Designing a nanobody against a bacterial orphan protein

The target is an orphan protein from bacteria, or possibly one domain of it: MKKLSKVQIKQQAAVMSAVEALEQKAFAELPDVEQCWFSMEHNAFPGSLLVRVQFNNQQAVDEANAQLTLWQKRLSALLLKKGILIKNMRNHLVFTQLGPDD

The starting nanobody is: EVQLLESGGGEVQPGGSLRLSCAASGFTGSSHKMSWYRQAPGKQREWVSTIYSSGATFYAESVKGRFTISRDNAKNTLYLQMSSLRAEDTAVYYCAASAPIVDSSSTIEFIFFAYWGQGTLVTVKP

Backbone model:
């Protein structure tokens, strides 16, 4: 029904590329990662972007949160490589056990 | 309608080999991130390997050097070539593919592993 504009397609692709790079690092460095996933509203971009590193259990979430600032910095750098500037990452990355169907 | 169907599981001796297949329909698999996951009895599902739309491949440390993920674009099929199998590789293996999903009640777009197969059992005899 709703068709994405050329700009919106580029924005989605850029975010997808950055999140996939983050996911590769997460699989390599963090225990019990299930996937990385994200949501965005094109009309409120980039402020609406929320990236989620999903874990299989709460203990893994708690342990990963000790490194949250490092991962926020990594995501910020990956997004910037794609031309997406977010100055304050506080509301843009979360570690969670919740999947997209929760 | 998107569907993923795994096959190729079975019983194998330690040190043996198996090739798992995941037939995709309803989408072009090469345009998507696709992965293998596995779940052993009584354990949580764990990531095994991913092939990204770029063709880049990545593996869990426990399977590096033994498993190879690949894709046949003409057949729209994802593969997992497993060799040097061990008892700890016994699990149900799942194929997954990512896709964007737009919530019909909002303008929020979600991108995650939206499609999963039913799984194929691999048993490595003790």

All structures and binding outcomes here are computed predictions, not laboratory measurements.

The first design makes the replacement T50W in the binder's CDR2 (numbering is sequential along each chain). Computed against the starting design, it is strongly negative for binding. Thr50 only grazes the target's Phe27, and with tryptophan there the model finds no reliable way to dock the nanobody. The large double ring may simply not fit.

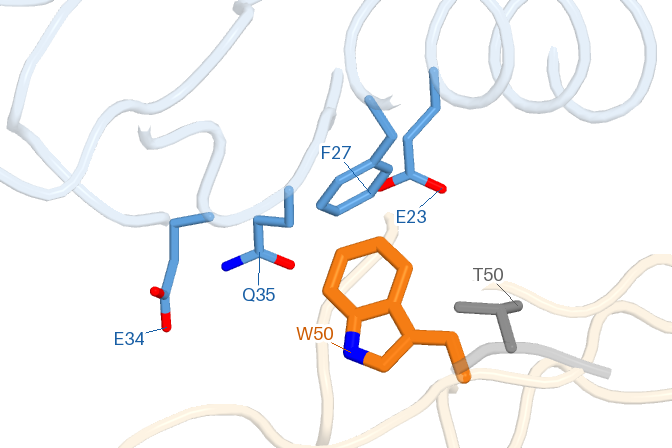
T50W with target Glu23, Phe27, Glu34 and Gln35; in close-ups the old side chain is gray, the new one orange and the target's residues blue. Throughout, dashed lines are the polar contacts of just the one model drawn; some don't hold up in repeat predictions, and the text doesn't count them.

Versus the current lead, still the starting design, F113P in CDR3 is predicted to bind about equally well. Phe113 rests against target Gln35 and hydrogen-bonds to it through the backbone, whereas proline, which has no backbone NH, hardly reaches it. Elsewhere, binder Arg45 loses its salt bridge to target Glu34, while binder Tyr52 and Phe58 settle against target Phe27. Such losses and gains may cancel.

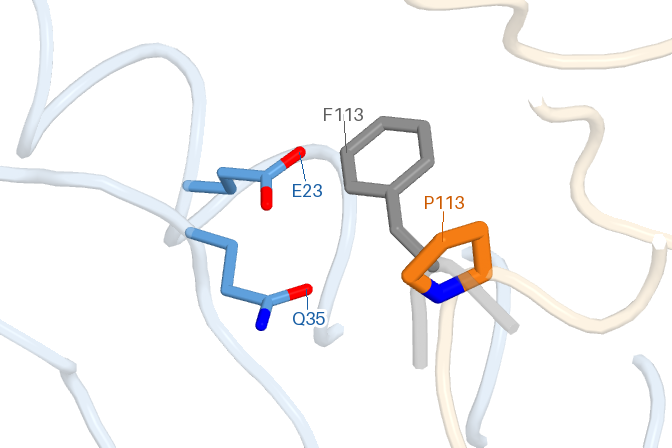
F113P with target Glu23 and Gln35.

The T107Y design, also altered in CDR3, is modelled to bind about as strongly as the current lead. Threonine brushes the target's Lys2, Met40 and Glu41, and tyrosine only brushes the latter two. The added ring apparently finds little to hold.

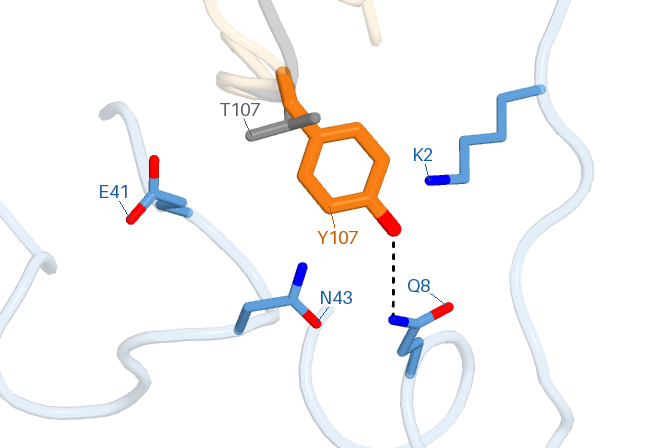
T107Y with target Lys2, Gln8, Glu41 and Asn43.

The F113V design brings no real gain or loss in predicted binding, and is not kept. Valine gives up the contacts with target Gln35 and lies loosely near target Pro100 and Asp101. Further along the loop, binder Glu109 loses its hydrogen bonds to target Met40 and His42, while binder Ile108 gains contact with that histidine. The ring at position 113 seems dispensable.

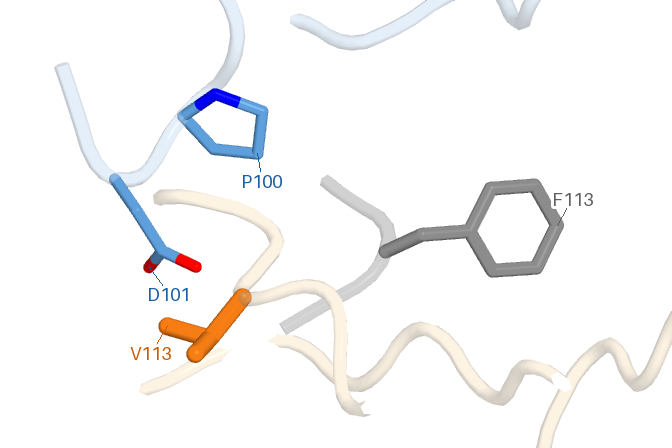
F113V with target Pro100 and Asp101, the old binder laid onto the new pose.

The Y52T design is expected to bind far less avidly than the current lead. In CDR2, Tyr52 lies against Glu20 and Gln24 on a target helix and hydrogen-bonds to that helix's Glu23. With threonine, no convincing complex emerges. It also carries a hydroxyl, but is probably too short to make the same contacts.

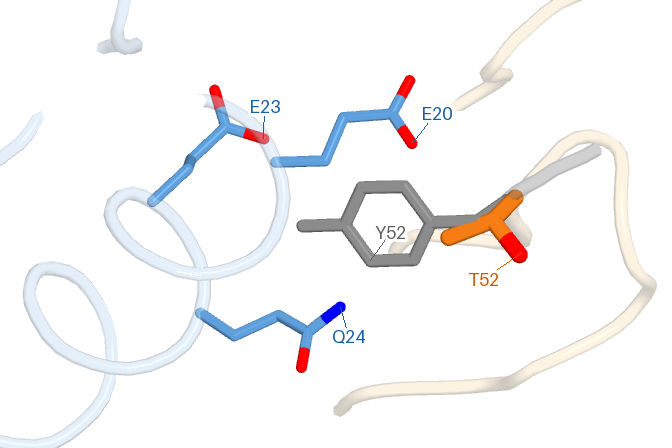
Y52T laid onto the earlier design's pose, with target Glu20, Glu23 and Gln24.

From what the model says, K33L in CDR1 likely diminishes binding. Lys33 leans on target Glu23 and forms a salt bridge with it. Leucine offers hydrocarbon but no charge, which plausibly leaves the glutamate short of a partner, though this design's placement is too uncertain to tell.

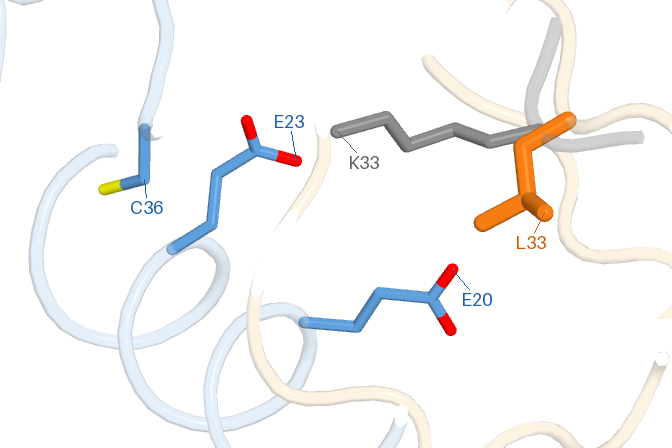
K33L laid onto the earlier design's pose, with target Glu20, Glu23 and Cys36.

Computed against the current lead, K33N is strongly negative for binding. Again the model cannot settle on a complex. Asparagine is polar, but it is short and neutral and cannot replace the salt bridge to target Glu23. Together, the two replacements suggest that lysine's charge and reach both matter.

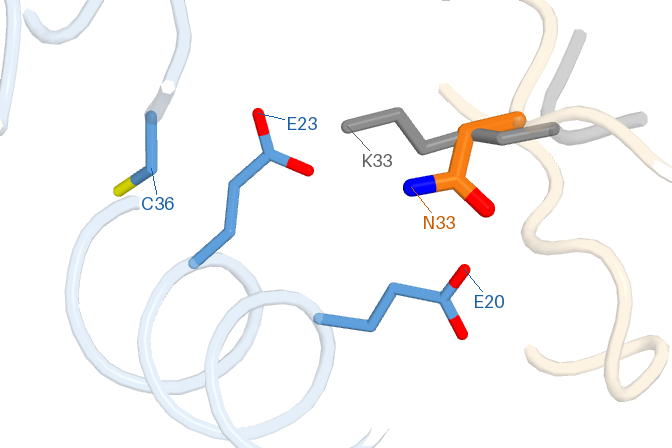
K33N with target Glu20, Glu23 and Cys36.

Versus the current lead, Y52R+F58L+E109Q is predicted to bind far worse. In CDR2 it removes Tyr52, which holds the target helix, and Phe58, which rests on target Gln24. In CDR3 it neutralizes Glu109, the hydrogen-bond partner of target His42. No dependable pose results. Losing Tyr52 is a reasonable suspect, but the effects cannot be separated.

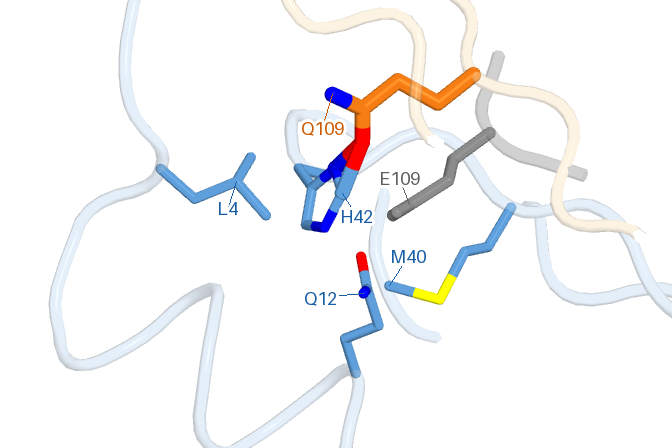
E109Q with target Leu4, Gln12, Met40 and His42.

The E109I design is modelled to bind more strongly than the current lead, and takes its place. The backbone hydrogen bond to target Met40 survives, while the side chain trades its hydrogen bond to target His42 for packing against it. This target loop may prefer a nonpolar neighbor, which is easier to draw out of water than a charged glutamate.

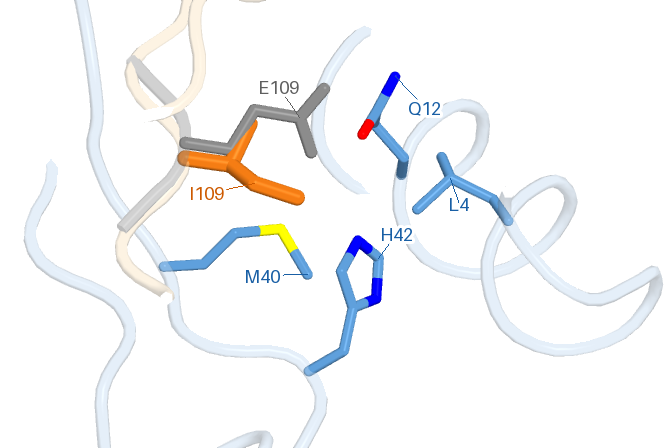
E109I with target Leu4, Gln12, Met40 and His42.

The S106G+I111N+F112A design, changed only in CDR3, is a keeper: it is predicted to bind far better and becomes the current lead. Position 106 has no stable target contact before or after. Ile111 lay against target Gln12 and Phe38 and paired backbones with the latter, whereas Asn111 nestles against target Met16, Trp37 and Phe38. Ala112 keeps phenylalanine's contact with target Pro100 but releases Trp37.

The pose shifts too. Binder Lys33 gains a hydrogen bond to target Gln35, and binder Tyr37 moves its bond from the backbone of target Glu34 to the side chain. A more flexible, less bulky loop may seat itself better, but no single replacement can take the credit.

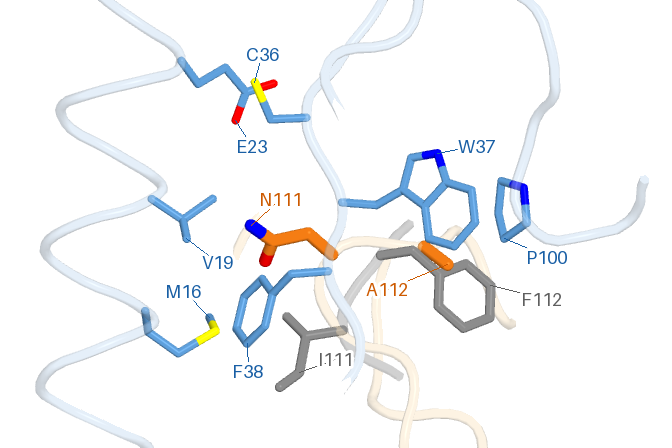
I111N+F112A with target Met16, Cys36, Trp37, Phe38 and Pro100 among the residues drawn.

The F58A design is expected to bind more avidly than the current lead, and is carried forward. In CDR2, Phe58 touched target Gln24 and Phe27, while alanine makes no lasting contact. Meanwhile, framework residues Tyr37 and Gln44 regain hydrogen bonds to the backbones of target Glu34 and Asn56, and binder Lys33 loses its bond to target Gln35. Removing the ring perhaps lets the framework sit more comfortably.

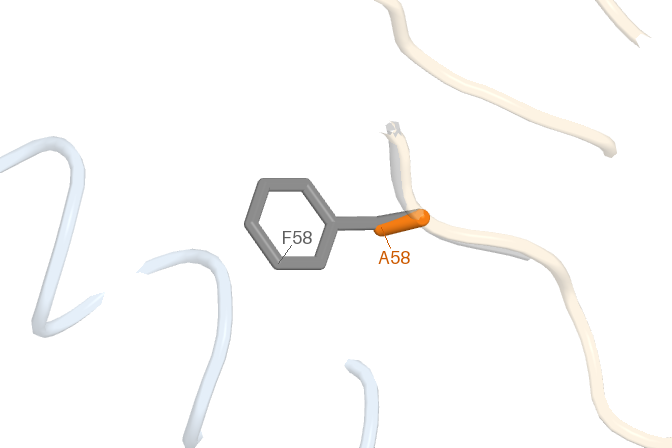
F58A, the old binder laid onto the new pose, with no target residue close enough to draw.

According to the model, Y52V+P100K+N111G likely diminishes binding greatly. Val52 touches target Phe27 in place of tyrosine's contacts with Glu20, Glu23 and Gln24. The binder's own Pro100, in CDR3, had no regular partner, and lysine only skims target Gln12. Asn111 lay against target Met16 and Phe38 and bonded to the backbone of target Cys36, all of which glycine loses. The pose shifts, and the losses at 52 and 111 are plausible causes, though neither is isolated.

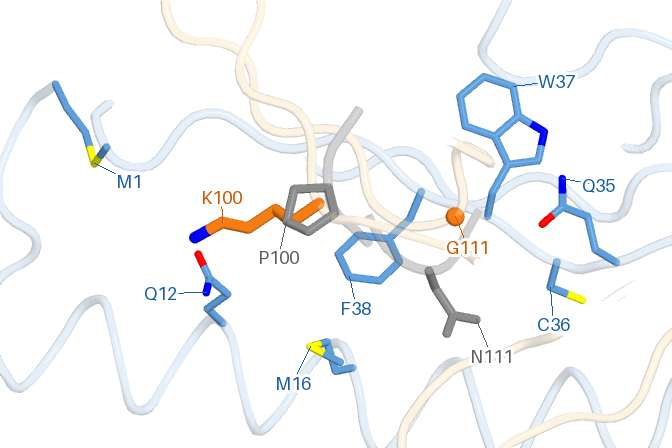
N111G+P100K with target Gln12, Met16, Gln35, Cys36, Trp37 and Phe38 among the residues drawn.

Computed against the current lead, F110T in CDR3 is negative for binding. Phe110 now sits against target Gln12 and Phe38 and shares a backbone hydrogen bond with Phe38. Threonine touches target Trp37 instead and lacks that bond, and its neighbors Ile109 and Asn111 lose contact with target Pro100 and Met16, respectively. A large ring probably anchors this stretch along the target's strand.

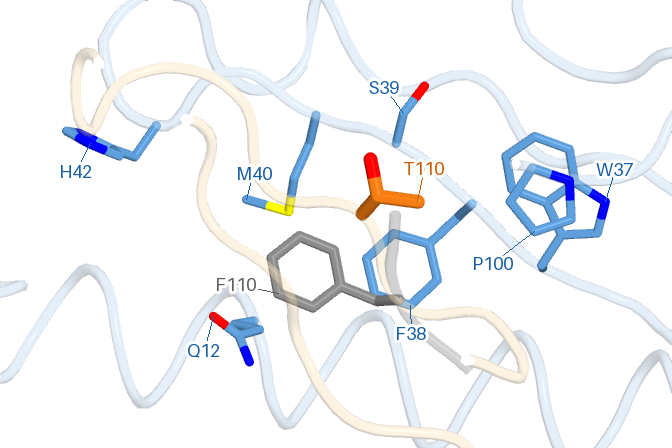
F110T with target Gln12, Trp37, Phe38 and Pro100 among the residues drawn.

F113V comes up again, and versus the current lead it is predicted to bind better, so it is kept. This time valine retains the backbone hydrogen bond to target Gln35, giving up only the packing there. Binder Lys33 draws against target Glu23, while binder Ala112 leaves target Pro100. The contacts do not fully explain the gain, but the earlier neutral result suggests that it depends on the replacements made since.

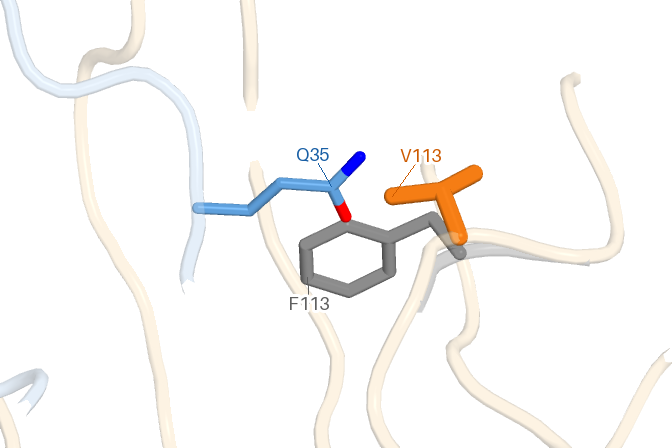
F113V with target Gln35.

The F110Y design is modelled to bind about as strongly as the current lead, which stays in place. Tyrosine reproduces phenylalanine's packing with target Gln12 and Phe38, along with the backbone bond. The shared ring seems to do the work, and the hydroxyl adds nothing evident.

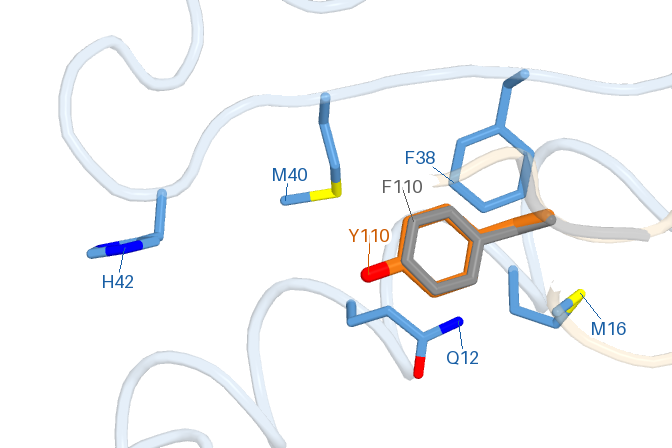
F110Y with target Gln12, Met16, Phe38, Met40 and His42.

The Y52Q+I101L+V102R design shows no clear gain or loss in predicted binding, and is set aside. Gln52 still lies against target Glu20 and Gln24 and hydrogen-bonds to Glu23, adding a bond to Gln24. In CDR3, Leu101 loosens isoleucine's contact with target Pro100, and position 102 stays unengaged. CDR2 makes new contacts with the helix while the framework loses some with target Asn56. At least in this combination, glutamine appears long and polar enough to stand in for tyrosine.

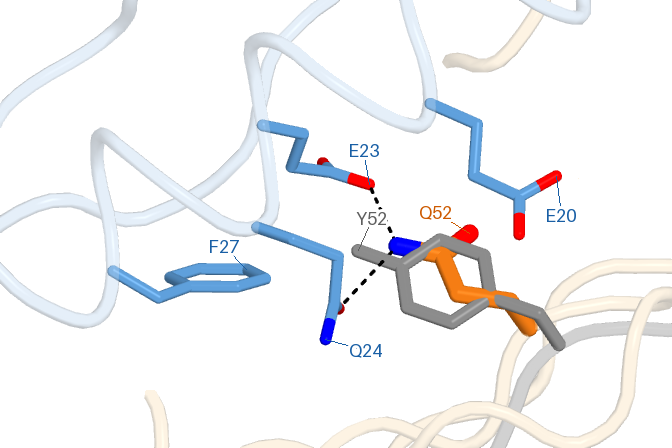
Y52Q with target Glu20, Glu23, Gln24 and Phe27.

The best design overall carries F58A+S106G+E109I+I111N+F112A+F113V. It is predicted to bind far better than the start, with a confidently modelled interface. Its sequence is: EVQLLESGGGEVQPGGSLRLSCAASGFTGSSHKMSWYRQAPGKQREWVSTIYSSGATAYAESVKGRFTISRDNAKNTLYLQMSSLRAEDTAVYYCAASAPIVDSSGTIIFNAVAYWGQGTLVTVKP

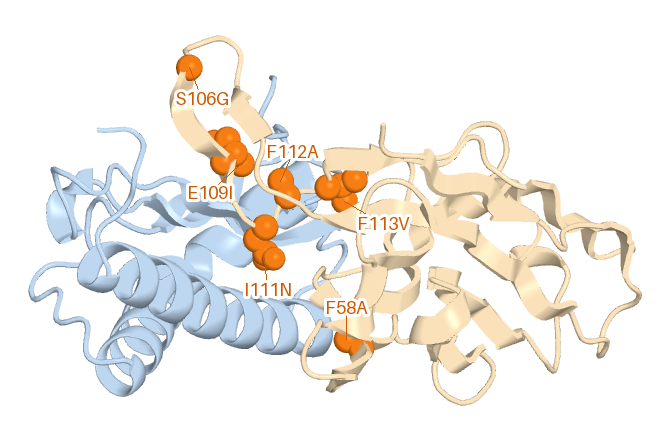
The final complex, with the target pale blue, the binder pale orange and the side chains that differ from the start as orange spheres.

The predictions favor a binder that holds both the target's helix around Glu23 and its strand from Glu34 to Ser39. At the helix, they favor a long, positive side chain at binder position 33, and one at 52 that can reach and hydrogen-bond to target Glu23, such as tyrosine or possibly glutamine. In the framework, Tyr37, Gln44, Arg45 and Trp47 engage target Glu34, Asn56 and Phe27, though none is varied here.

Along the strand, the predictions favor nonpolar isoleucine at binder position 109, which ends up against target Trp37 and Pro100, and an aromatic ring at 110 against target Gln12 and Phe38. Binder Gly106, Asn111 and Ala112 are favored as a set, with the asparagine bonding to the backbone of target Cys36. In that setting, alanine at 58 and valine at 113 are predicted to outperform phenylalanine. The choices to avoid are tryptophan at 50, leucine or asparagine at 33, and a short side chain like threonine at 52 or 110.